The target is a putative lipoprotein from Bacillales, or possibly one domain of it. The binding site spans a helix, several strands and the loops beside them.

Target sequence: MRFASICFLFLLLAGCSKELDYTEVELNSAGKDVQEFIHKVRKDNGYYLFMDGEDTYYLFLNGSIAESGETAIHFPDLQIEAQQDVLKLSVRESRVAGDSTEIGPKSAVLYRIQKDRSYDTLLLEVNGEETSFDGIGM

The binder is a 118-residue nanobody, starting from: QVQLVESGGGLVQPGGSLRLSCAASGFTFSDSPMNWYRQVPGQGLEWVTSIFRKGLAIYADSVKGRFTVSRDNPKSTVSLQMNSLKPEDTGVYYCMAIGIDNSLPSHWGQGTQVTVSS

Here is the predicted structure of the unmutated complex.
Amino acid sequence: MRFASICFLFLLLAGCSKELDYTEVELNSAGKDVQEFIHKVRKDNGYYLFMDGEDTYYLFLNGSIAESGETAIHFPDLQIEAQQDVLKLSVRESRVAGDSTEIGPKSAVLYRIQKDRSYDTLLLEVNGEETSFDGIGM
Amino acid sequence: QVQLVESGGGLVQPGGSLRLSCAASGFTFSDSPMNWYRQVPGQGLEWVTSIFRKGLAIYADSVKGRFTVSRDNPKSTVSLQMNSLKPEDTGVYYCMAIGIDNSLPSHWGQGTQVTVSS
Repeated sequence: MRFASICFLFLLLAGCSKELDYTEVELNSAGKDVQEFIHKVRKDNGYYLFMDGEDTYYLFLNGSIAESGETAIHFPDLQIEAQQDVLKLSVRESRVAGDSTEIGPKSAVLYRIQKDRSYDTLLLEVNGEETSFDGIGM
Repeated sequence: QVQLVESGGGLVQPGGSLRLSCAASGFTFSDSPMNWYRQVPGQGLEWVTSIFRKGLAIYADSVKGRFTVSRDNPKSTVSLQMNSLKPEDTGVYYCMAIGIDNSLPSHWGQGTQVTVSS
């Protein structure tokens, strides 16, 4: 009962700034346009961006398509940092199968990125090397 | 300076075919996804198709099976083969690039008119 009153007071004292935030999400939690885009691209491995309005990016990382005798590509980590007008997305990828859990790193991952402000440049790094998105939707 | 120049539009009867071309310059074409949009007079822009960096093509449902997009990276060209054309395909067709050199603004060509009528 006392939690509700304290939370309300903190919200009144909080600043008005948006926060840069990202989280892994399931596809069915995204809007229909995002789901349709991902459905169209998921047959090919790659790094895909969907620009959902002014405030939100979806980053889809697909490594799930493997040739016979090969393992899938996995994406154990994403880091996001902003400097001035550059938003940098740093992706880790590996073909080594996950061995620490029964699930392991996923071979198809969707991130929702909530922007704190506009950026002029969206920089993608994979394993420390700059690269381009394979496709961009909006 | 980025330039996109469309060509190949014209007047064609229903059931006919046209091939549009978009010549690109001023950026690393092979690194960029490329798009076709169309404008029907009195309506908004409609996405038609995209062809991605590694050649994956995706299509709006209204054109799937009739239209084929392709790219020629050595010539910095994207093409749109339009078959089985219908009157509702009438419009101005634009080539568009986004994400050039990790830059977020989109770049548009001047458009080419496609008219499908008897």

Both chains are numbered sequentially, with no antibody numbering scheme. Every effect reflects how a computer model rates the predicted interface, so neither structures nor outcomes are measured.

Initially, the nanobody's CDR2 loop lies between the target's helix (F37, K40, V41) and the stretch from S132 to G135. CDR3 reaches target M51, I136, D120, L122 and L123, while framework residues W47 and D61 meet target K40. Each mutant is compared with the parent sequence, the best design up to that point.

## Mutant 1

I58P + Y59K + S103A lowers predicted affinity. In CDR2, I58 rests against target F37 and K40, whereas proline reaches only K40. K59 keeps the backbone hydrogen bond to K40, and A103 in CDR3 stays peripheral. Reduced hydrophobic contact with the helix may be the cost.

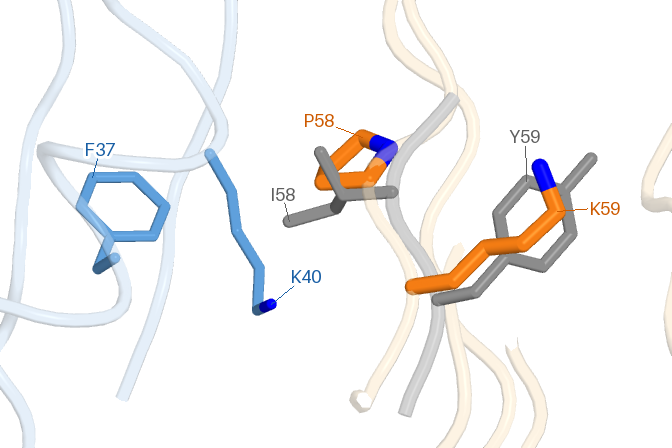
I58P + Y59K beside target F37 and K40, with old side chains gray, new ones orange and target residues blue. Only one of the repeated predictions is pictured each time, with dashes for its possible hydrogen bonds; the discussion ignores those that don't recur across predictions.

## Mutant 2

With R53Y + G99A, the predicted effect is strongly negative, and the model finds no reliable binding mode. The parent's R53 forms a salt bridge with target D134, which neutral tyrosine cannot reproduce. Alanine also adds bulk in CDR3 near target I136, so either substitution could be responsible.

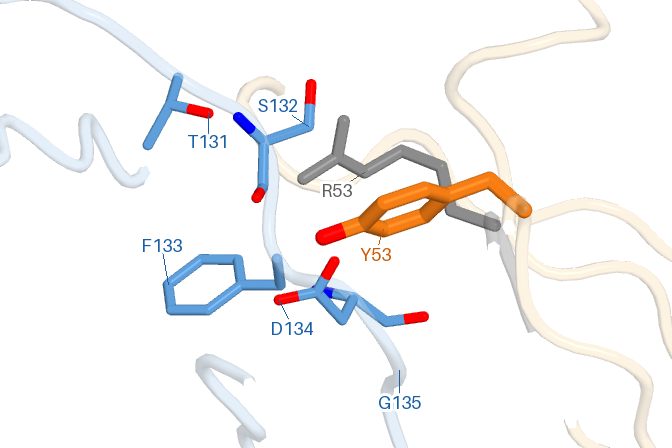
R53Y laid onto the parent's pose, near target S132 and D134.

## Mutant 3

Predicted affinity falls sharply for D31E + K54E, leaving the nanobody's placement uncertain. D31 in CDR1 only grazes target S132 and F133, but K54 in CDR2 pairs with target D134. Reversing its charge probably turns attraction into repulsion.

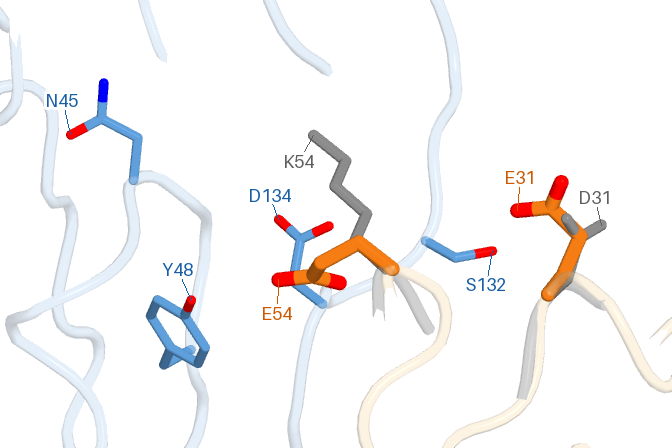
K54E + D31E laid onto the parent's pose, near target N45, Y48, S132 and D134.

## Mutant 4

F52Y + L56M + I98R has a large negative predicted effect, with no dependable complex to inspect. In the parent, F52 contacts target F37, V41 and Y48, L56 also meets V41, and I98 lies against target M51, I136 and M138. A hydroxyl at 52 or a charge at 98 may be hard to bury among such nonpolar neighbors.

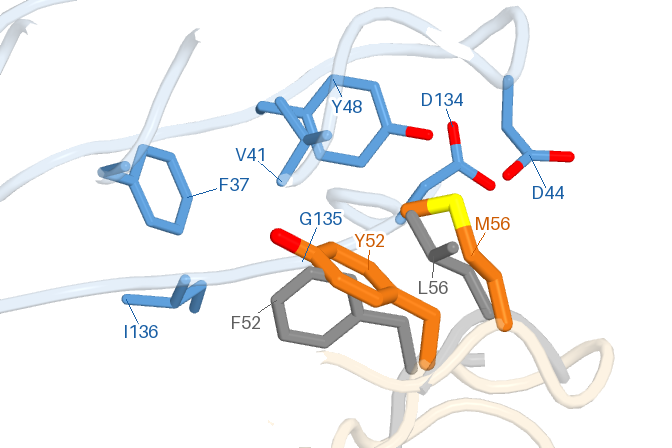
F52Y + L56M laid onto the parent's pose, near target F37, V41, D44 and Y48.

## Mutant 5

S32A + I100V + S106P raises predicted affinity and becomes the parent sequence. None of these CDR1 and CDR3 positions touches the target consistently, before or after, so contacts do not explain the gain. Proline restricts the backbone and might help shape CDR3, but that is conjecture.

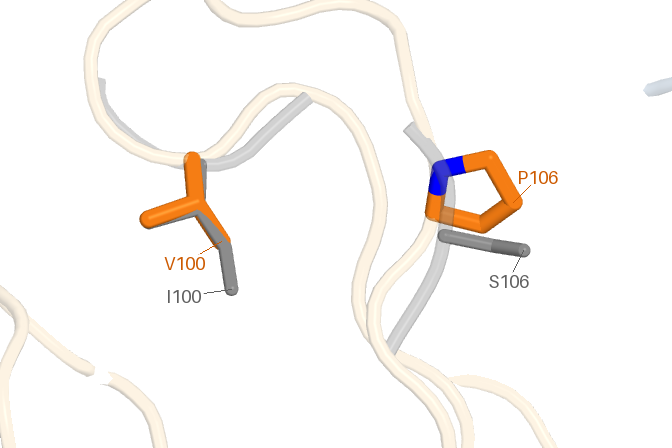
S106P + I100V, with no target residue close enough to draw.

## Mutant 6

For F52L + R53K the predicted effect is positive, and both substitutions are carried forward. The smaller L52 gives up target F37 and D134 but keeps V41, Y48 and G135. K53 preserves the salt bridge and backbone pairing with D134 and adds hydrogen bonds to target S132, which binder D31 now also bonds to. The pair may let CDR2 settle more closely against this loop.

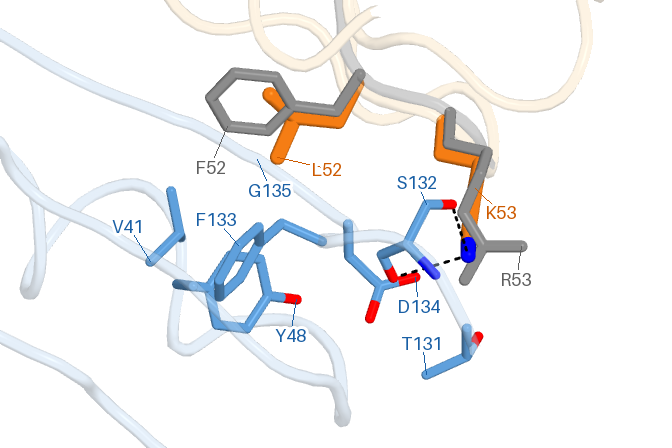
F52L + R53K among target V41, Y48, S132, D134 and G135.

## Mutant 7

L52K + P106I gives much lower predicted affinity and no trustworthy pose. Lysine brings a charge where leucine nestles against target V41 and Y48, and shedding its water there is probably costly. The recently added proline, which makes no steady target contact, is also removed.

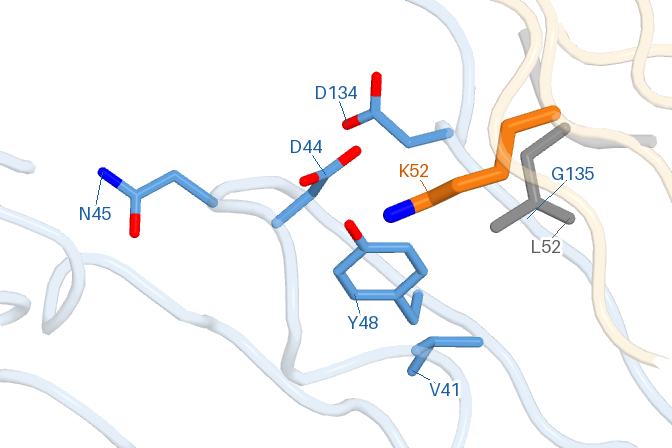
L52K laid onto the parent's pose, near target V41, Y48 and D134.

## Mutant 8

The predicted effect of L56Y + G99V + S103H is negative. L56 spans target V41, K43 and D44, while tyrosine meets only K43. V99 loses its faint contact with target I136, and H103 stays marginal. CDR3 also appears to shift: V100 takes over backbone bonding to target L122 from N102, which lets go of L123. The bulkier residues may disturb the seating of both loops.

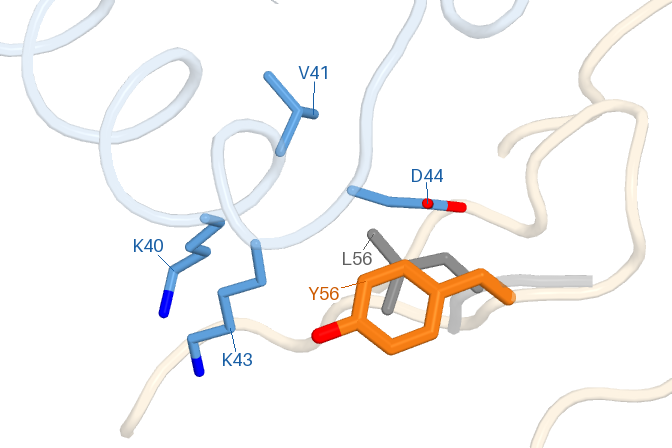
L56Y beside target K40, V41, K43 and D44.

## Mutant 9

Under D31T + K53H + I58Y, predicted affinity is far lower, and no pose emerges with confidence. Histidine is shorter than lysine and mostly uncharged, so it is unlikely to sustain K53's links to target S132 and D134. Tyrosine may also crowd target F37 and K40, while threonine alters another residue that bonds to S132.

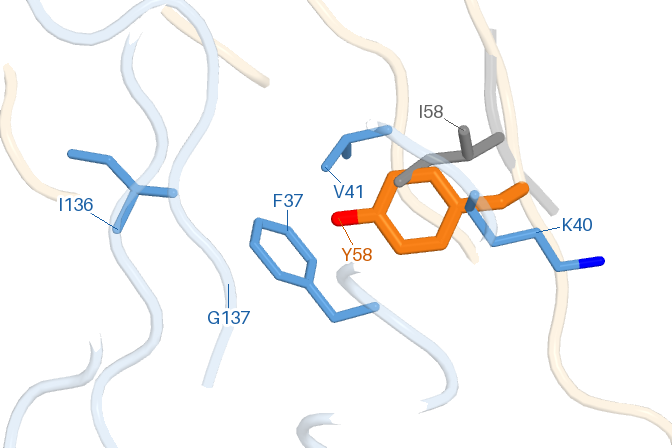
I58Y near target F37, K40, V41 and I136.

## Mutant 10

P33M + K54R + G99S is strongly negative in its predicted effect, despite new contacts. M33 in CDR1 and S99 both press against target I136, and R54 keeps the D134 salt bridge while bonding to the backbone of target N45. However, binder D31 loses target S132, L52 loses V41, and K53 loses its backbone bond to D134. The larger side chains plausibly push the existing interface out of position.

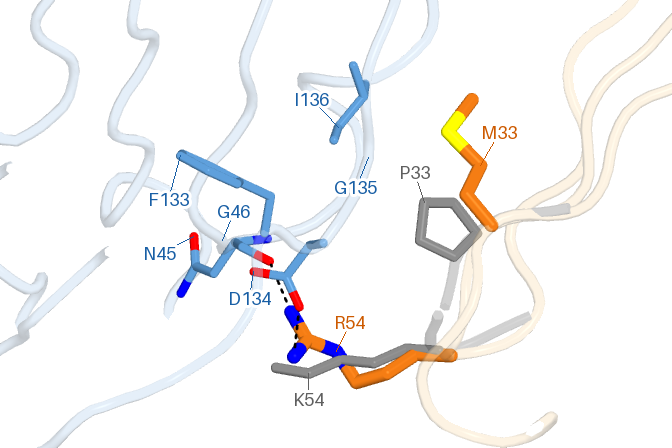
P33M + K54R near target N45, D134, G135 and I136.

## Mutant 11

Predicted affinity is lower with K53N + P105K. Asparagine still hydrogen-bonds to target D134, but loses the salt bridge, backbone pairing and bonds to S132. K105 in CDR3 has no lasting contact. Binder L104 gains target L49 and M51, but this apparently cannot offset the thinner polar network and other lost contacts.

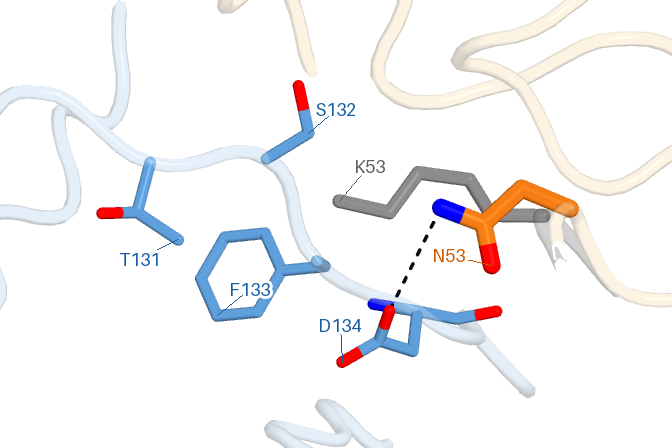
K53N beside target T131, S132, F133 and D134.

## Mutant 12

L52V + S103I yields a negative predicted effect. Valine touches target D134 and G135 but no longer reaches V41 or Y48, and neighboring K53 loses its salt bridge. I103 merely brushes target D120 and T121. Valine seems too short to fill leucine's space.

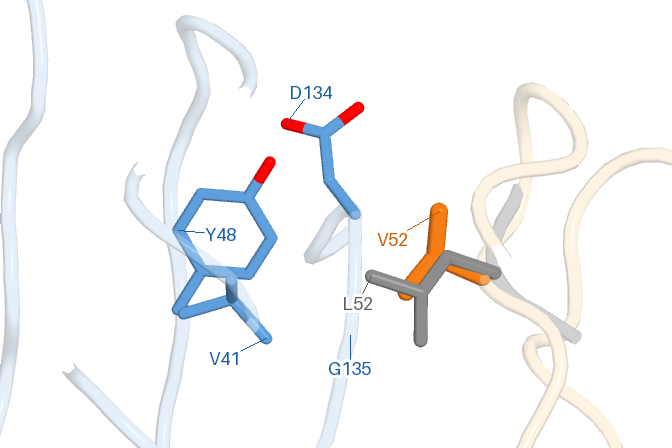
L52V near target V41, Y48, D134 and G135.

## Mutant 13

With L52M + L56P, predicted affinity is essentially unchanged, and the parent sequence stays. Methionine loses target V41 but keeps Y48 and G135 and adds D134, while P56 retains only target D44. Contact with V41 thus looks dispensable here, perhaps because a long nonpolar side chain still fills the space beside Y48.

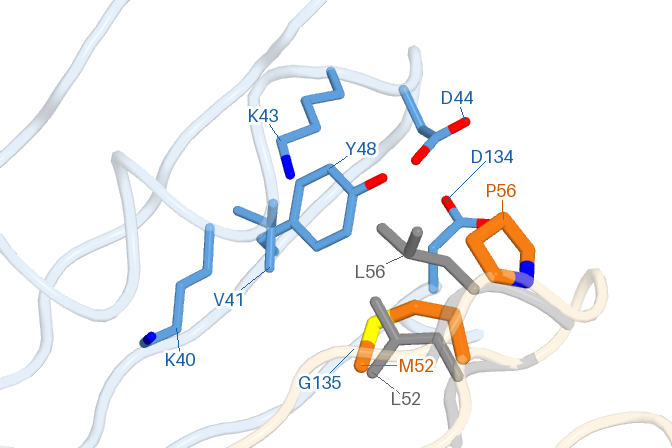
L52M + L56P among target V41, K43, D44, Y48 and G135.

## Mutant 14

D31N + P105I has a positive predicted effect, making it the new parent sequence. N31 keeps the backbone hydrogen bond to target S132 and removes a negative charge near an acidic loop. I105 makes no steady contact, but adjacent L104 trades its backbone bond to target D120 for packing against L49 and M51. That packing also appears in mutant 11, suggesting that replacing P105 frees the loop, although either substitution could supply the gain.

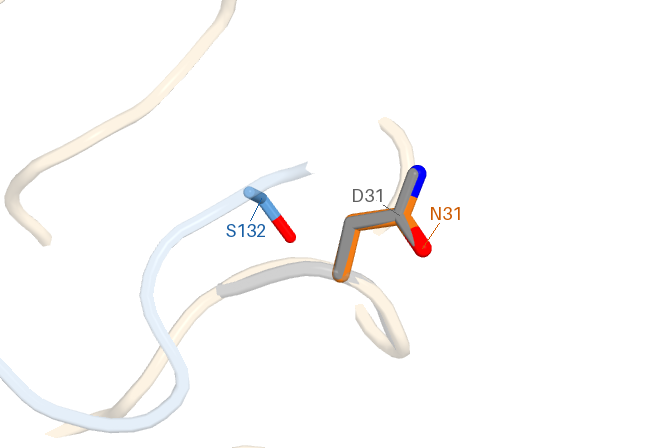
D31N beside target S132.

## Mutant 15

P33F + K54R + I58S brings a steep drop in predicted affinity. F33 spreads over target D134, G135 and I136, and R54 keeps its salt bridge, but S58 loses target F37. Binder N31, W47 and L52 also lose contact with target S132, K40 and V41, respectively. As in mutant 10, enlarging positions 33 and 54 may unseat the binder.

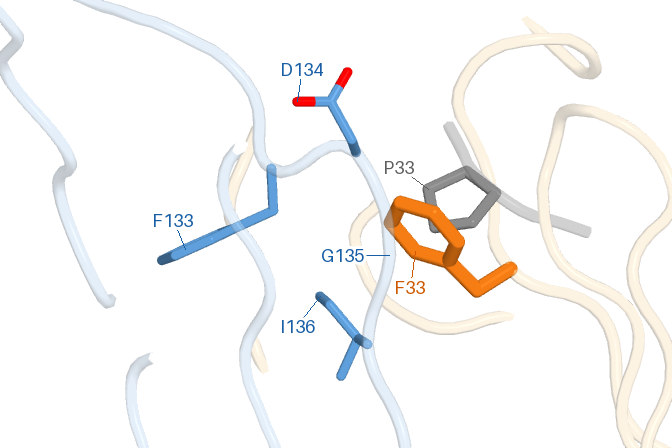
P33F against target F133, D134, G135 and I136.

## Mutant 16

For L52S + I58A, the predicted effect is large and negative. Serine leaves target V41, Y48 and G135, and alanine no longer reaches F37. K53, though unchanged, loses its salt bridge and backbone bond to target D134. Hydrophobic packing in CDR2 probably helps hold these polar partners in place.

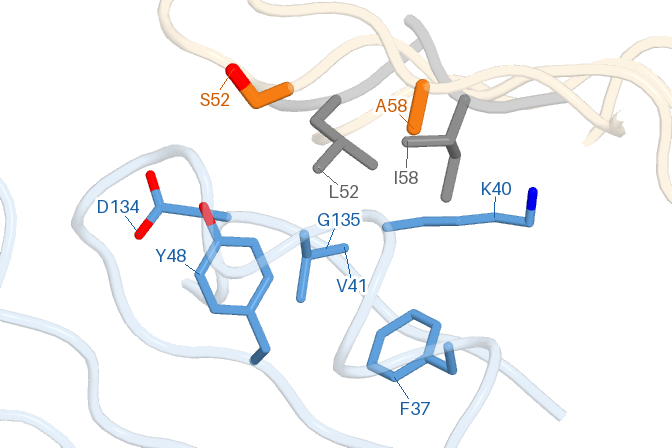
L52S + I58A near target F37, K40, V41, Y48 and D134.

## Mutant 17

N31H + I58S leaves predicted affinity much lower. H31 retains the backbone bond to target S132, but S58 again misses target F37. Binder W47 and D61 both disengage from target K40, and L56 leaves D44. With the losses clustered around the helix, position 58 is the likelier cause.

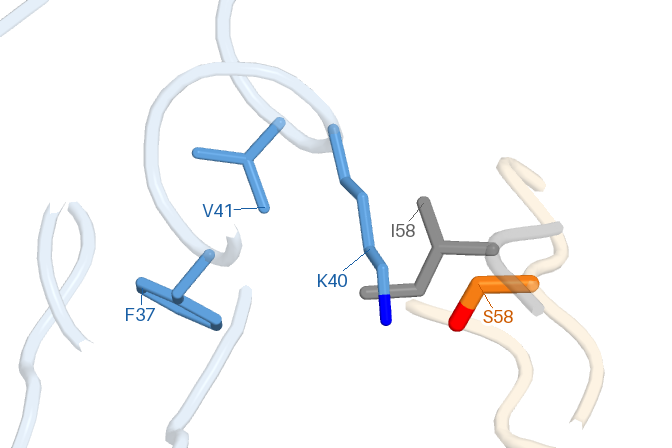
I58S beside target F37, K40 and V41.

## Mutant 18

The predicted effect of I98W + N102D + L104F is sharply negative, and the binding mode becomes unclear. In the parent, I98 contacts target M51 and I136, and L104 fits among target L49, M51, Y57 and L122. Aromatic rings may overfill these spaces, while D102 adds charge where asparagine lies against target L123.

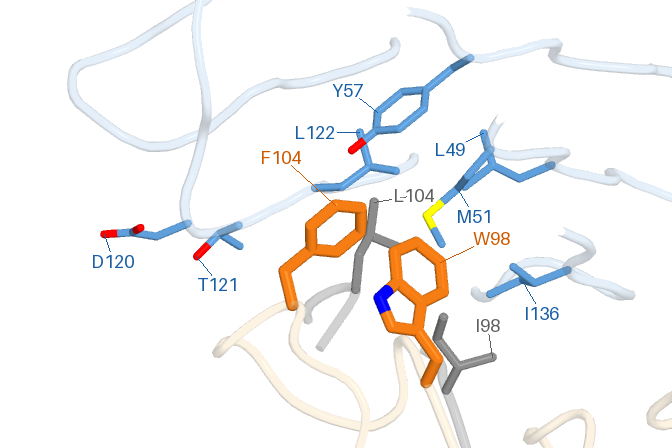
L104F + I98W laid onto the parent's pose, near target L49, M51, Y57, L122 and I136.

## What the target favors

The best design is mutant 14, which carries D31N + S32A + F52L + R53K + I100V + P105I + S106P. Its predicted affinity is much higher than at the start, and its interface is modelled with confidence.

Final sequence: QVQLVESGGGLVQPGGSLRLSCAASGFTFSNAPMNWYRQVPGQGLEWVTSILKKGLAIYADSVKGRFTVSRDNPKSTVSLQMNSLKPEDTGVYYCMAIGVDNSLIPHWGQGTQVTVSS

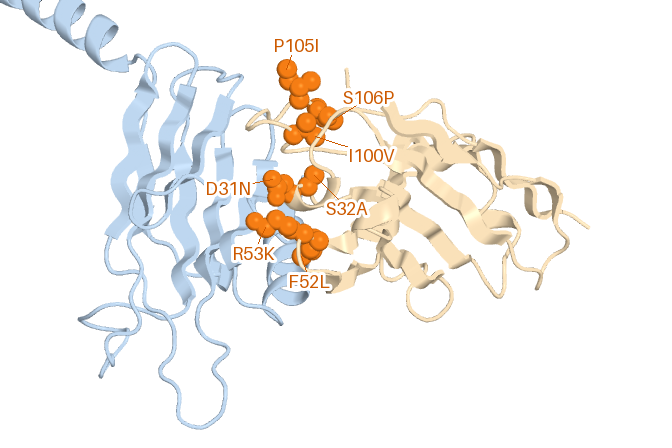
The final complex, with the target pale blue, the binder pale orange and side chains that differ from the start as orange spheres.

Since every mutant combines substitutions, preferences at single positions are inferences. At the target's S132–D134 loop, the predictions favor lysines at binder positions 53 and 54 to pair with D134, and asparagine at 31, whose backbone bonds to S132. Beside target Y48, position 52 suits leucine, with methionine apparently tolerated. Along the helix, isoleucine at 58 covers target F37, while binder W47 and D61 hold K40. In CDR3, I98 and L104 provide medium-sized aliphatic side chains for the patch around target M51, and N102 pairs with the backbone of target L122.

The predictions disfavor short or polar residues at 52, every replacement tried at 58, and loss of positive charge at 53 or 54. Mutants with arginine at 54 or added bulk at 33, 98, 99 or 104 also fare poorly. Extra contacts are best avoided when they displace the existing network around target S132 and D134.